Substitutions in a nanobody designed against Spirosoma thioredoxin

Target, thioredoxin from Spirosoma (possibly one domain of the protein): MVTKLNYSKERKQEVLLPVLLCFMPVDAHQHLMVNNLMEQLQPKITGRIQVLKIEEIVHPGVAQSFSVNQLPCFVLVWQGIELWRQVGFPTGNLLELLEDCLAKTN

Starting nanobody, numbered sequentially along the chain: QVQLVESGGGLVQAGGSLRLSCAASGRTLIPFSMGWFRQAPGKERESVAAINLILGTTHYADSVKGRFTISRDNSKNTVYLQMNSLKPEDTAVYYCAASLRFDAVSLEEFDYWGQGTQVTVSS

All structures and outcomes here are computed predictions, and no affinity was measured.

Step 1. The substitution Leu107→Ile in the binder's CDR3 was predicted to be tolerated. Neither isomer kept a steady contact with the target, so moving the side chain's branch point probably mattered little. Binder Arg101 gained packing against target Leu16, with no net benefit, and the starting design remained the parent.

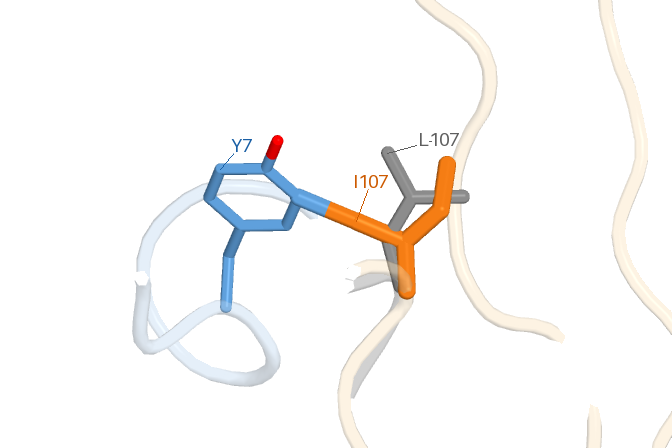
Leu107→Ile near target Tyr7, with the old binder laid onto the new pose, the old side chain in gray, the new one in orange and target residues in blue. Throughout, dashed lines are the polar contacts of just the one model drawn; the text counts only contacts that most of the models share.

Step 2. Phe32→Tyr in CDR1 was predicted to be severely damaging. The parent's phenyl ring lay against Val19 and Val77, both on target strands, whereas the variant could not be docked with confidence. Tyrosine differs only by a hydroxyl group, which may have lacked room or a hydrogen-bonding partner on this nonpolar surface. The substitution was dropped.

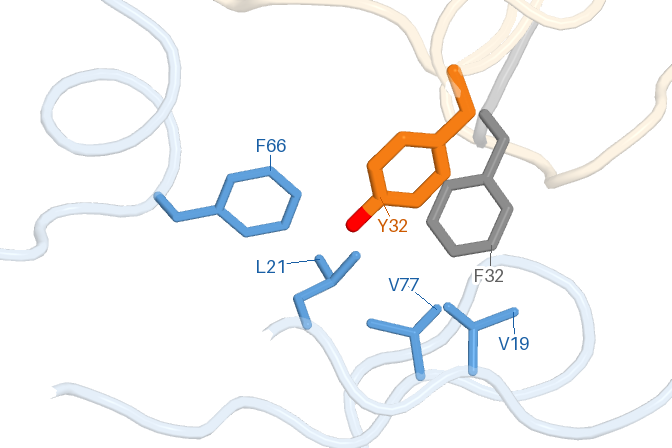
Phe32→Tyr with target Val19, Leu21, Phe66 and Val77.

Step 3. Asp111→Gln in CDR3 gave a better predicted binder, which became the parent. The aspartate had formed a salt bridge with target Lys12, while the glutamine made no lasting contact, and binder Leu100 also lost its packing on target Gly80. However, binder Arg101, previously close to the like-charged target Arg11, now formed a salt bridge with target Glu14 and packed against Leu16. This more compatible setting for Arg101 may have outweighed the losses.

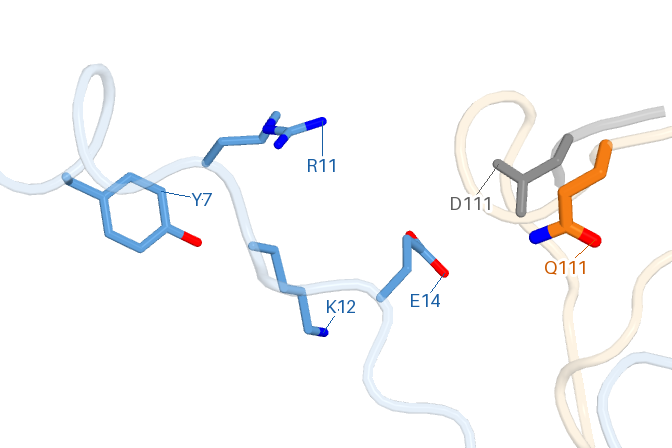
Asp111→Gln with target Tyr7, Arg11, Lys12 and Glu14.

Step 4. Together, Ile54→Trp in CDR2 and Phe102→Leu in CDR3 produced a much poorer predicted binder, and both were discarded. In the parent, binder Ile54 rested on the target's helical Phe66, and binder Phe102 covered target Val19 and Leu52. No reliable arrangement emerged for the variant. The bulky tryptophan could have crowded one site, or the smaller leucine could have underfilled the other, but the two effects could not be separated.

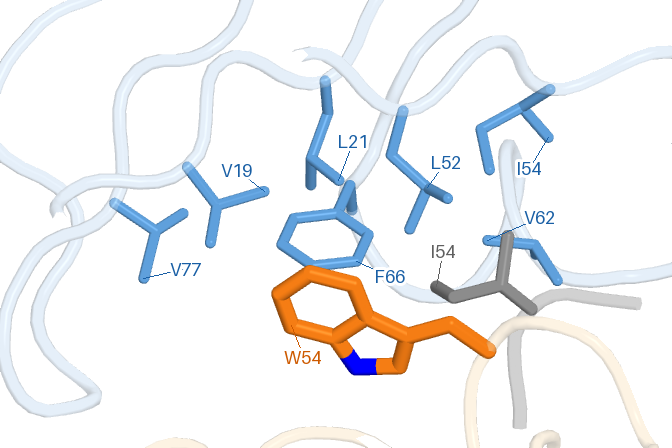
Binder Ile54→Trp with target Val19, Leu21, Leu52, Ile54, Val62, Phe66 and Val77.

Step 5. The pair Leu29→Ile in CDR1 and Gln111→Glu in CDR3 was predicted to be advantageous, and both entered the parent. Leu29 had packed against target Gly80, whereas the isoleucine only grazed Gly80 and Ile81. Glu111, like the glutamine, had no stable partner on the target, so restoring the negative charge did not restore the Lys12 salt bridge. These contacts did not explain the gain, and neither substitution could be credited alone.

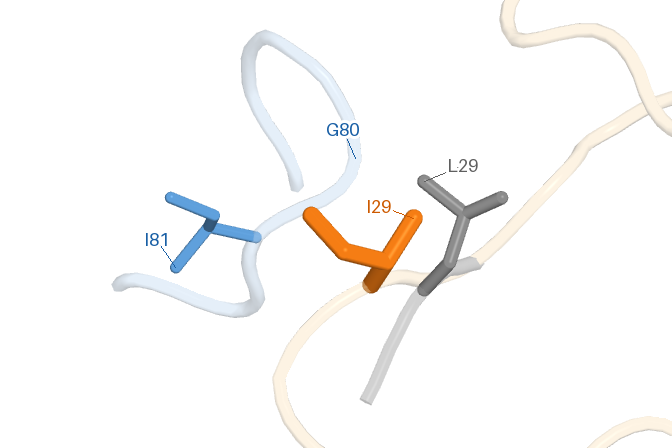
Leu29→Ile with target Gly80 and Ile81.

Step 6. A poorer predicted binder resulted from Leu55→Asn in CDR2, and the parent was kept. Leucine had packed against His59 in a target loop. Asparagine retained that packing and added a hydrogen bond to the histidine involving backbone atoms. Polar groups must give up water to form such a bond, which may be why the extra interaction brought no net gain.

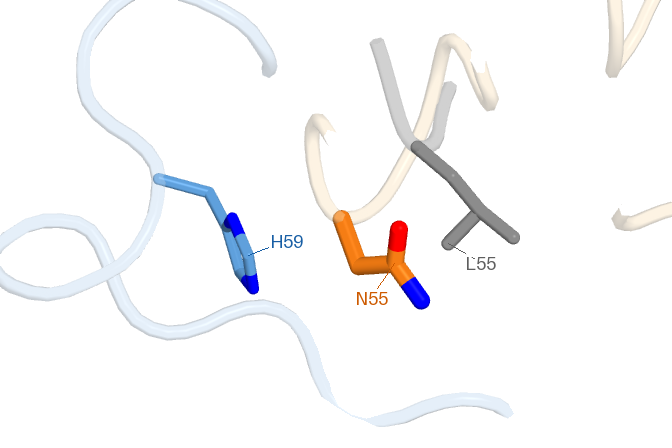
Leu55→Asn with target His59.

Step 7. Ala104→Gly in CDR3 was predicted to be strongly damaging and was not retained. Neither residue engaged the target steadily, but binder Phe102 lost its packing on target Val19. A new hydrogen bond from the binder's framework Asn74 to the backbone of target Pro60 did not compensate. Glycine allows more backbone conformations than alanine, so it may have loosened the loop that presented Phe102.

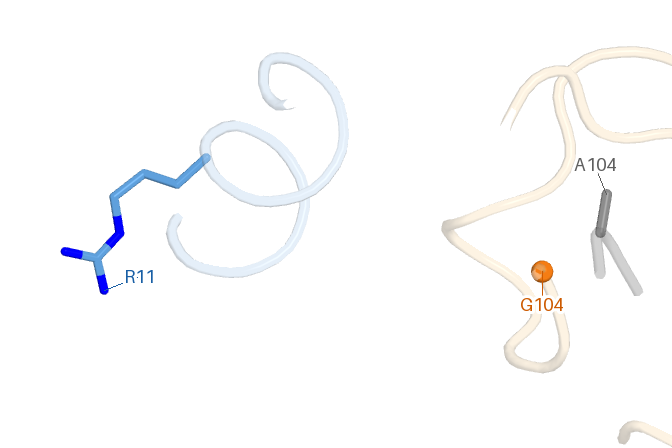
Ala104→Gly with target Arg11.

Step 8. Shortening the CDR3 side chain by Phe102→Ala gave a poorer predicted binder. The ring had packed against target Val19 and Leu52; the alanine held no steady contact, and the binder shifted on the target. A methyl group was presumably too short to reach this hydrophobic strand surface, suggesting that the ring helped set the binder's position. Phe102 stayed in the parent.

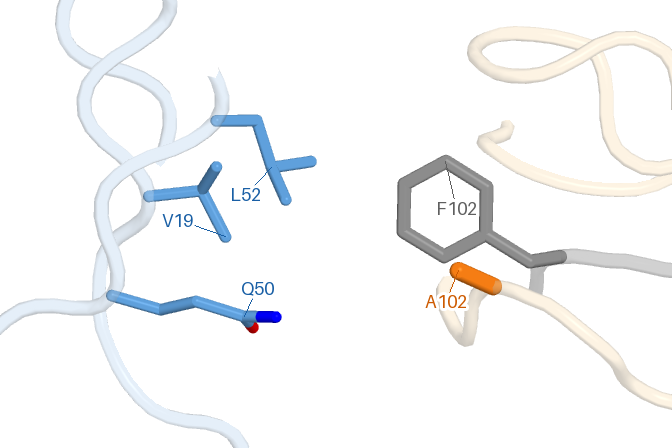
Phe102→Ala with target Val19, Gln50 and Leu52.

Step 9. Combining Ile30→Thr in CDR1 with Glu109→Gln in CDR3 was predicted to be highly damaging, and neither was carried forward. Binder Ile30 had packed against target Phe66, Val77, Gly80 and Glu82, with a hydrogen bond between its backbone and that of Gly80. Binder Glu109 had only brushed target Arg11. The variant's placement was too uncertain to assign contacts. Making the well-packed isoleucine smaller and more polar seemed the likelier cause, although the lost charge at position 109 could also have contributed.

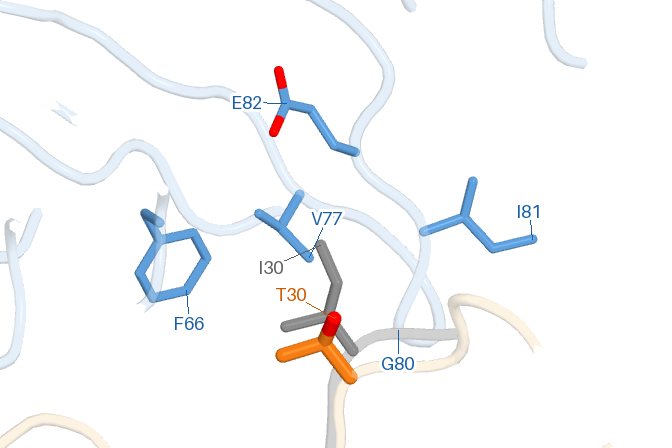
Ile30→Thr with target Phe66, Val77, Gly80, Ile81 and Glu82.

Step 10. Phe32→Leu in CDR1 was predicted to be tolerated, leaving the parent in place. Leucine kept the contact with target Val19 but not with Val77. Binder Ile30 also lost Val77, and Phe102 lost Val19, while binder Ile54 gained packing on target Leu21 and Arg101 gained a hydrogen bond to the backbone of target Glu14. These changes apparently balanced. Taken with step 2, the result suggested that position 32 needed a nonpolar side chain, though not necessarily an aromatic one.

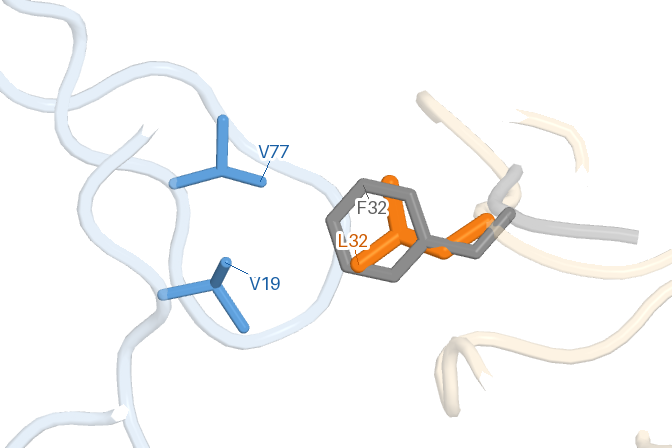
Phe32→Leu with target Val19 and Val77.

Step 11. With Asp103→Ser in CDR3, the design became a far poorer predicted binder and was set aside. Neither side chain made persistent contact with the target, yet binder Arg101 came off target Leu16 and binder Phe102 came off Val19. The aspartate may therefore have supported the loop conformation that positioned these neighbors. As in step 7, the effect appeared to be indirect.

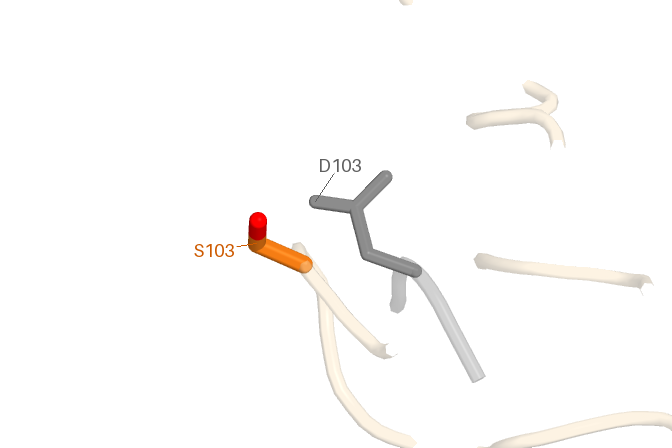
Asp103→Ser, with no target residue close enough to be drawn.

Step 12. Leu55→Lys in CDR2 was predicted to be advantageous, and the variant became the parent. The lysine touched target His59 only lightly, where leucine had packed against it. Since asparagine had interacted more with His59 and fared worse in step 6, close contact with this histidine did not seem to be what mattered. A long, flexible, charged side chain may suit a position open to solvent, but the contacts themselves did not account for the improvement.

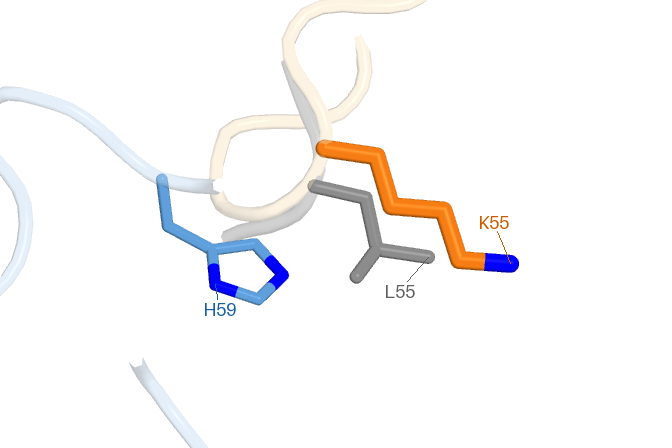
Leu55→Lys with target His59.

Step 13. Thr28→Ser in CDR1 yielded a poorer predicted binder, so threonine was retained. Both residues made only glancing contact with target Gly80 and Ile81, and the variant even gained a hydrogen bond from binder Arg72 to target Ser65. The contacts thus offered no clear reason for the decline. Threonine's branched side chain might have helped restrain the CDR1 backbone.

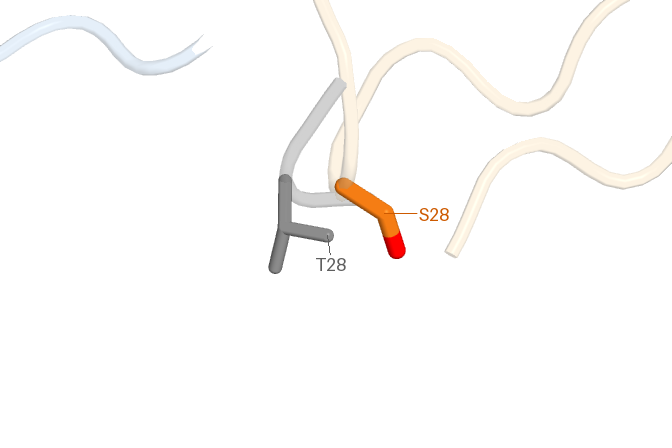
Thr28→Ser, with the old binder laid onto the new pose and no target residue near enough to be shown.

Step 14. The single substitution Ile30→Ser in CDR1 was predicted to be severely damaging and was rejected. In this parent, the isoleucine packed against target Phe66, Val77 and Glu82 and made the backbone hydrogen bond with Gly80. With serine, no dependable model of the complex was obtained. Serine can in principle form the same backbone bond, so the loss of hydrophobic bulk was the probable cause. This agreed with step 9 and showed that a change at position 30 alone could disrupt the modelled interface.

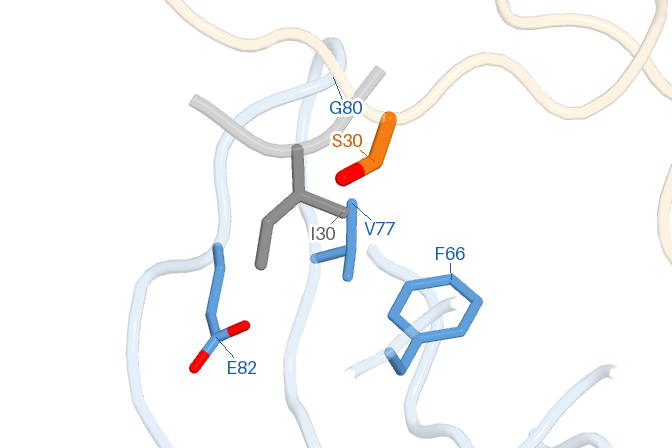
Ile30→Ser with target Phe66, Val77, Gly80 and Glu82.

Step 15. Phe102→Arg in CDR3 made a much poorer predicted binder and was not adopted. The phenylalanine had covered target Val19 and Leu52, whereas the arginine variant had no trustworthy docking position. Arginine is long enough to reach this surface, but its charged group would be costly to bury against aliphatic side chains. Alongside the milder decline with alanine, this suggested that introducing a positive charge here cost more than simply removing the ring.

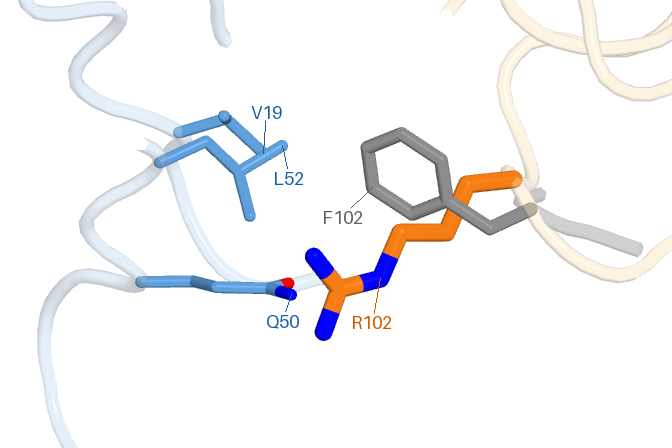
Phe102→Arg with target Val19, Gln50 and Leu52, with the variant laid onto the earlier design's pose.

Step 16. Leu100→Tyr in CDR3 was predicted to be strongly damaging, and the parent was unchanged. Leucine had packed against the target loop residues Leu16, Gln79 and Gly80, of which tyrosine kept only Gly80. Contacts also changed in CDR1: binder Thr28 packed on target Gly80 and Ile29 on Phe66 and Val77, while Ile30 lost Val77, Glu82 and its backbone hydrogen bond with Gly80. The larger, rigid ring probably fitted poorly and displaced CDR1 along the target surface.

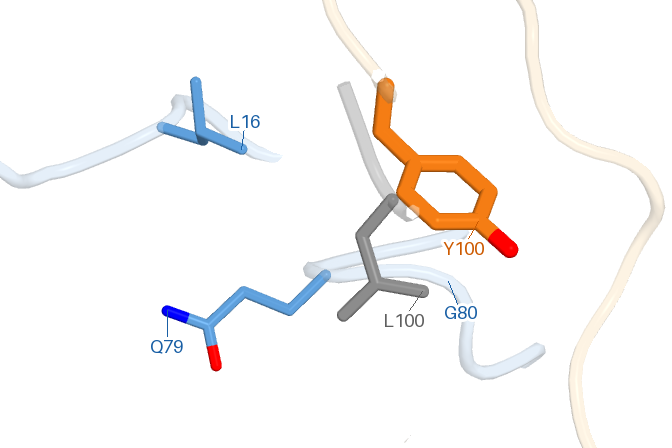
Leu100→Tyr with target Leu16, Gln79 and Gly80.

The best design overall came from step 12 and differed from the start by Leu29→Ile, Leu55→Lys and Asp111→Glu. It was a far better predicted binder than the starting nanobody, and its interface was modelled with confidence.

Final nanobody: QVQLVESGGGLVQAGGSLRLSCAASGRTIIPFSMGWFRQAPGKERESVAAINLIKGTTHYADSVKGRFTISRDNSKNTVYLQMNSLKPEDTAVYYCAASLRFDAVSLEEFEYWGQGTQVTVSS

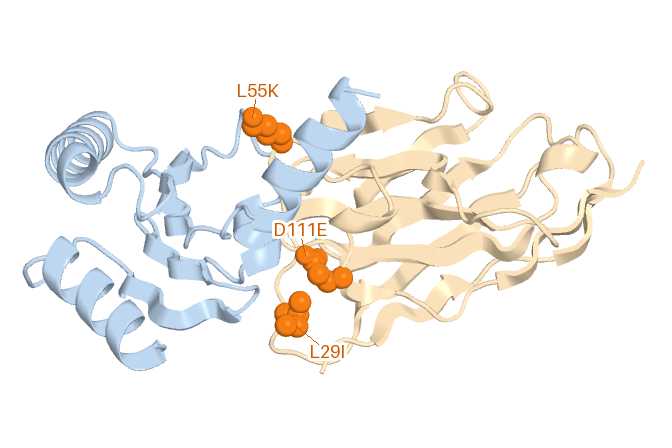
The whole final complex, with the target in pale blue, the binder in pale orange and the side chains that differ from the start as orange spheres.

Against this target, the predictions favored a largely hydrophobic interface carried by binder positions 30, 32, 100 and 102. Position 30 called for a bulky nonpolar residue, here isoleucine, packed on target Phe66, Val77 and Glu82 and hydrogen-bonded to Gly80 through the backbone. Position 32 accepted phenylalanine or leucine against target Val19. Leucine suited position 100 beside target Leu16, Gln79 and Gly80, and phenylalanine suited position 102 over Val19 and Leu52. In the final model, binder Arg101 also packed on target Leu16 and hydrogen-bonded to the backbone of Arg11, while framework Asn74 bonded to the backbone of target Pro60 and packed on Gly61.

Around this core, the predictions favored lysine at binder position 55 and retention of Thr28, Asp103 and Ala104, despite their slight or absent target contacts. The salt bridge to target Lys12 was dispensable. The substitutions to avoid, according to the predictions, were tyrosine at 32 or 100, small polar residues at 30, alanine or arginine at 102, and asparagine at 55.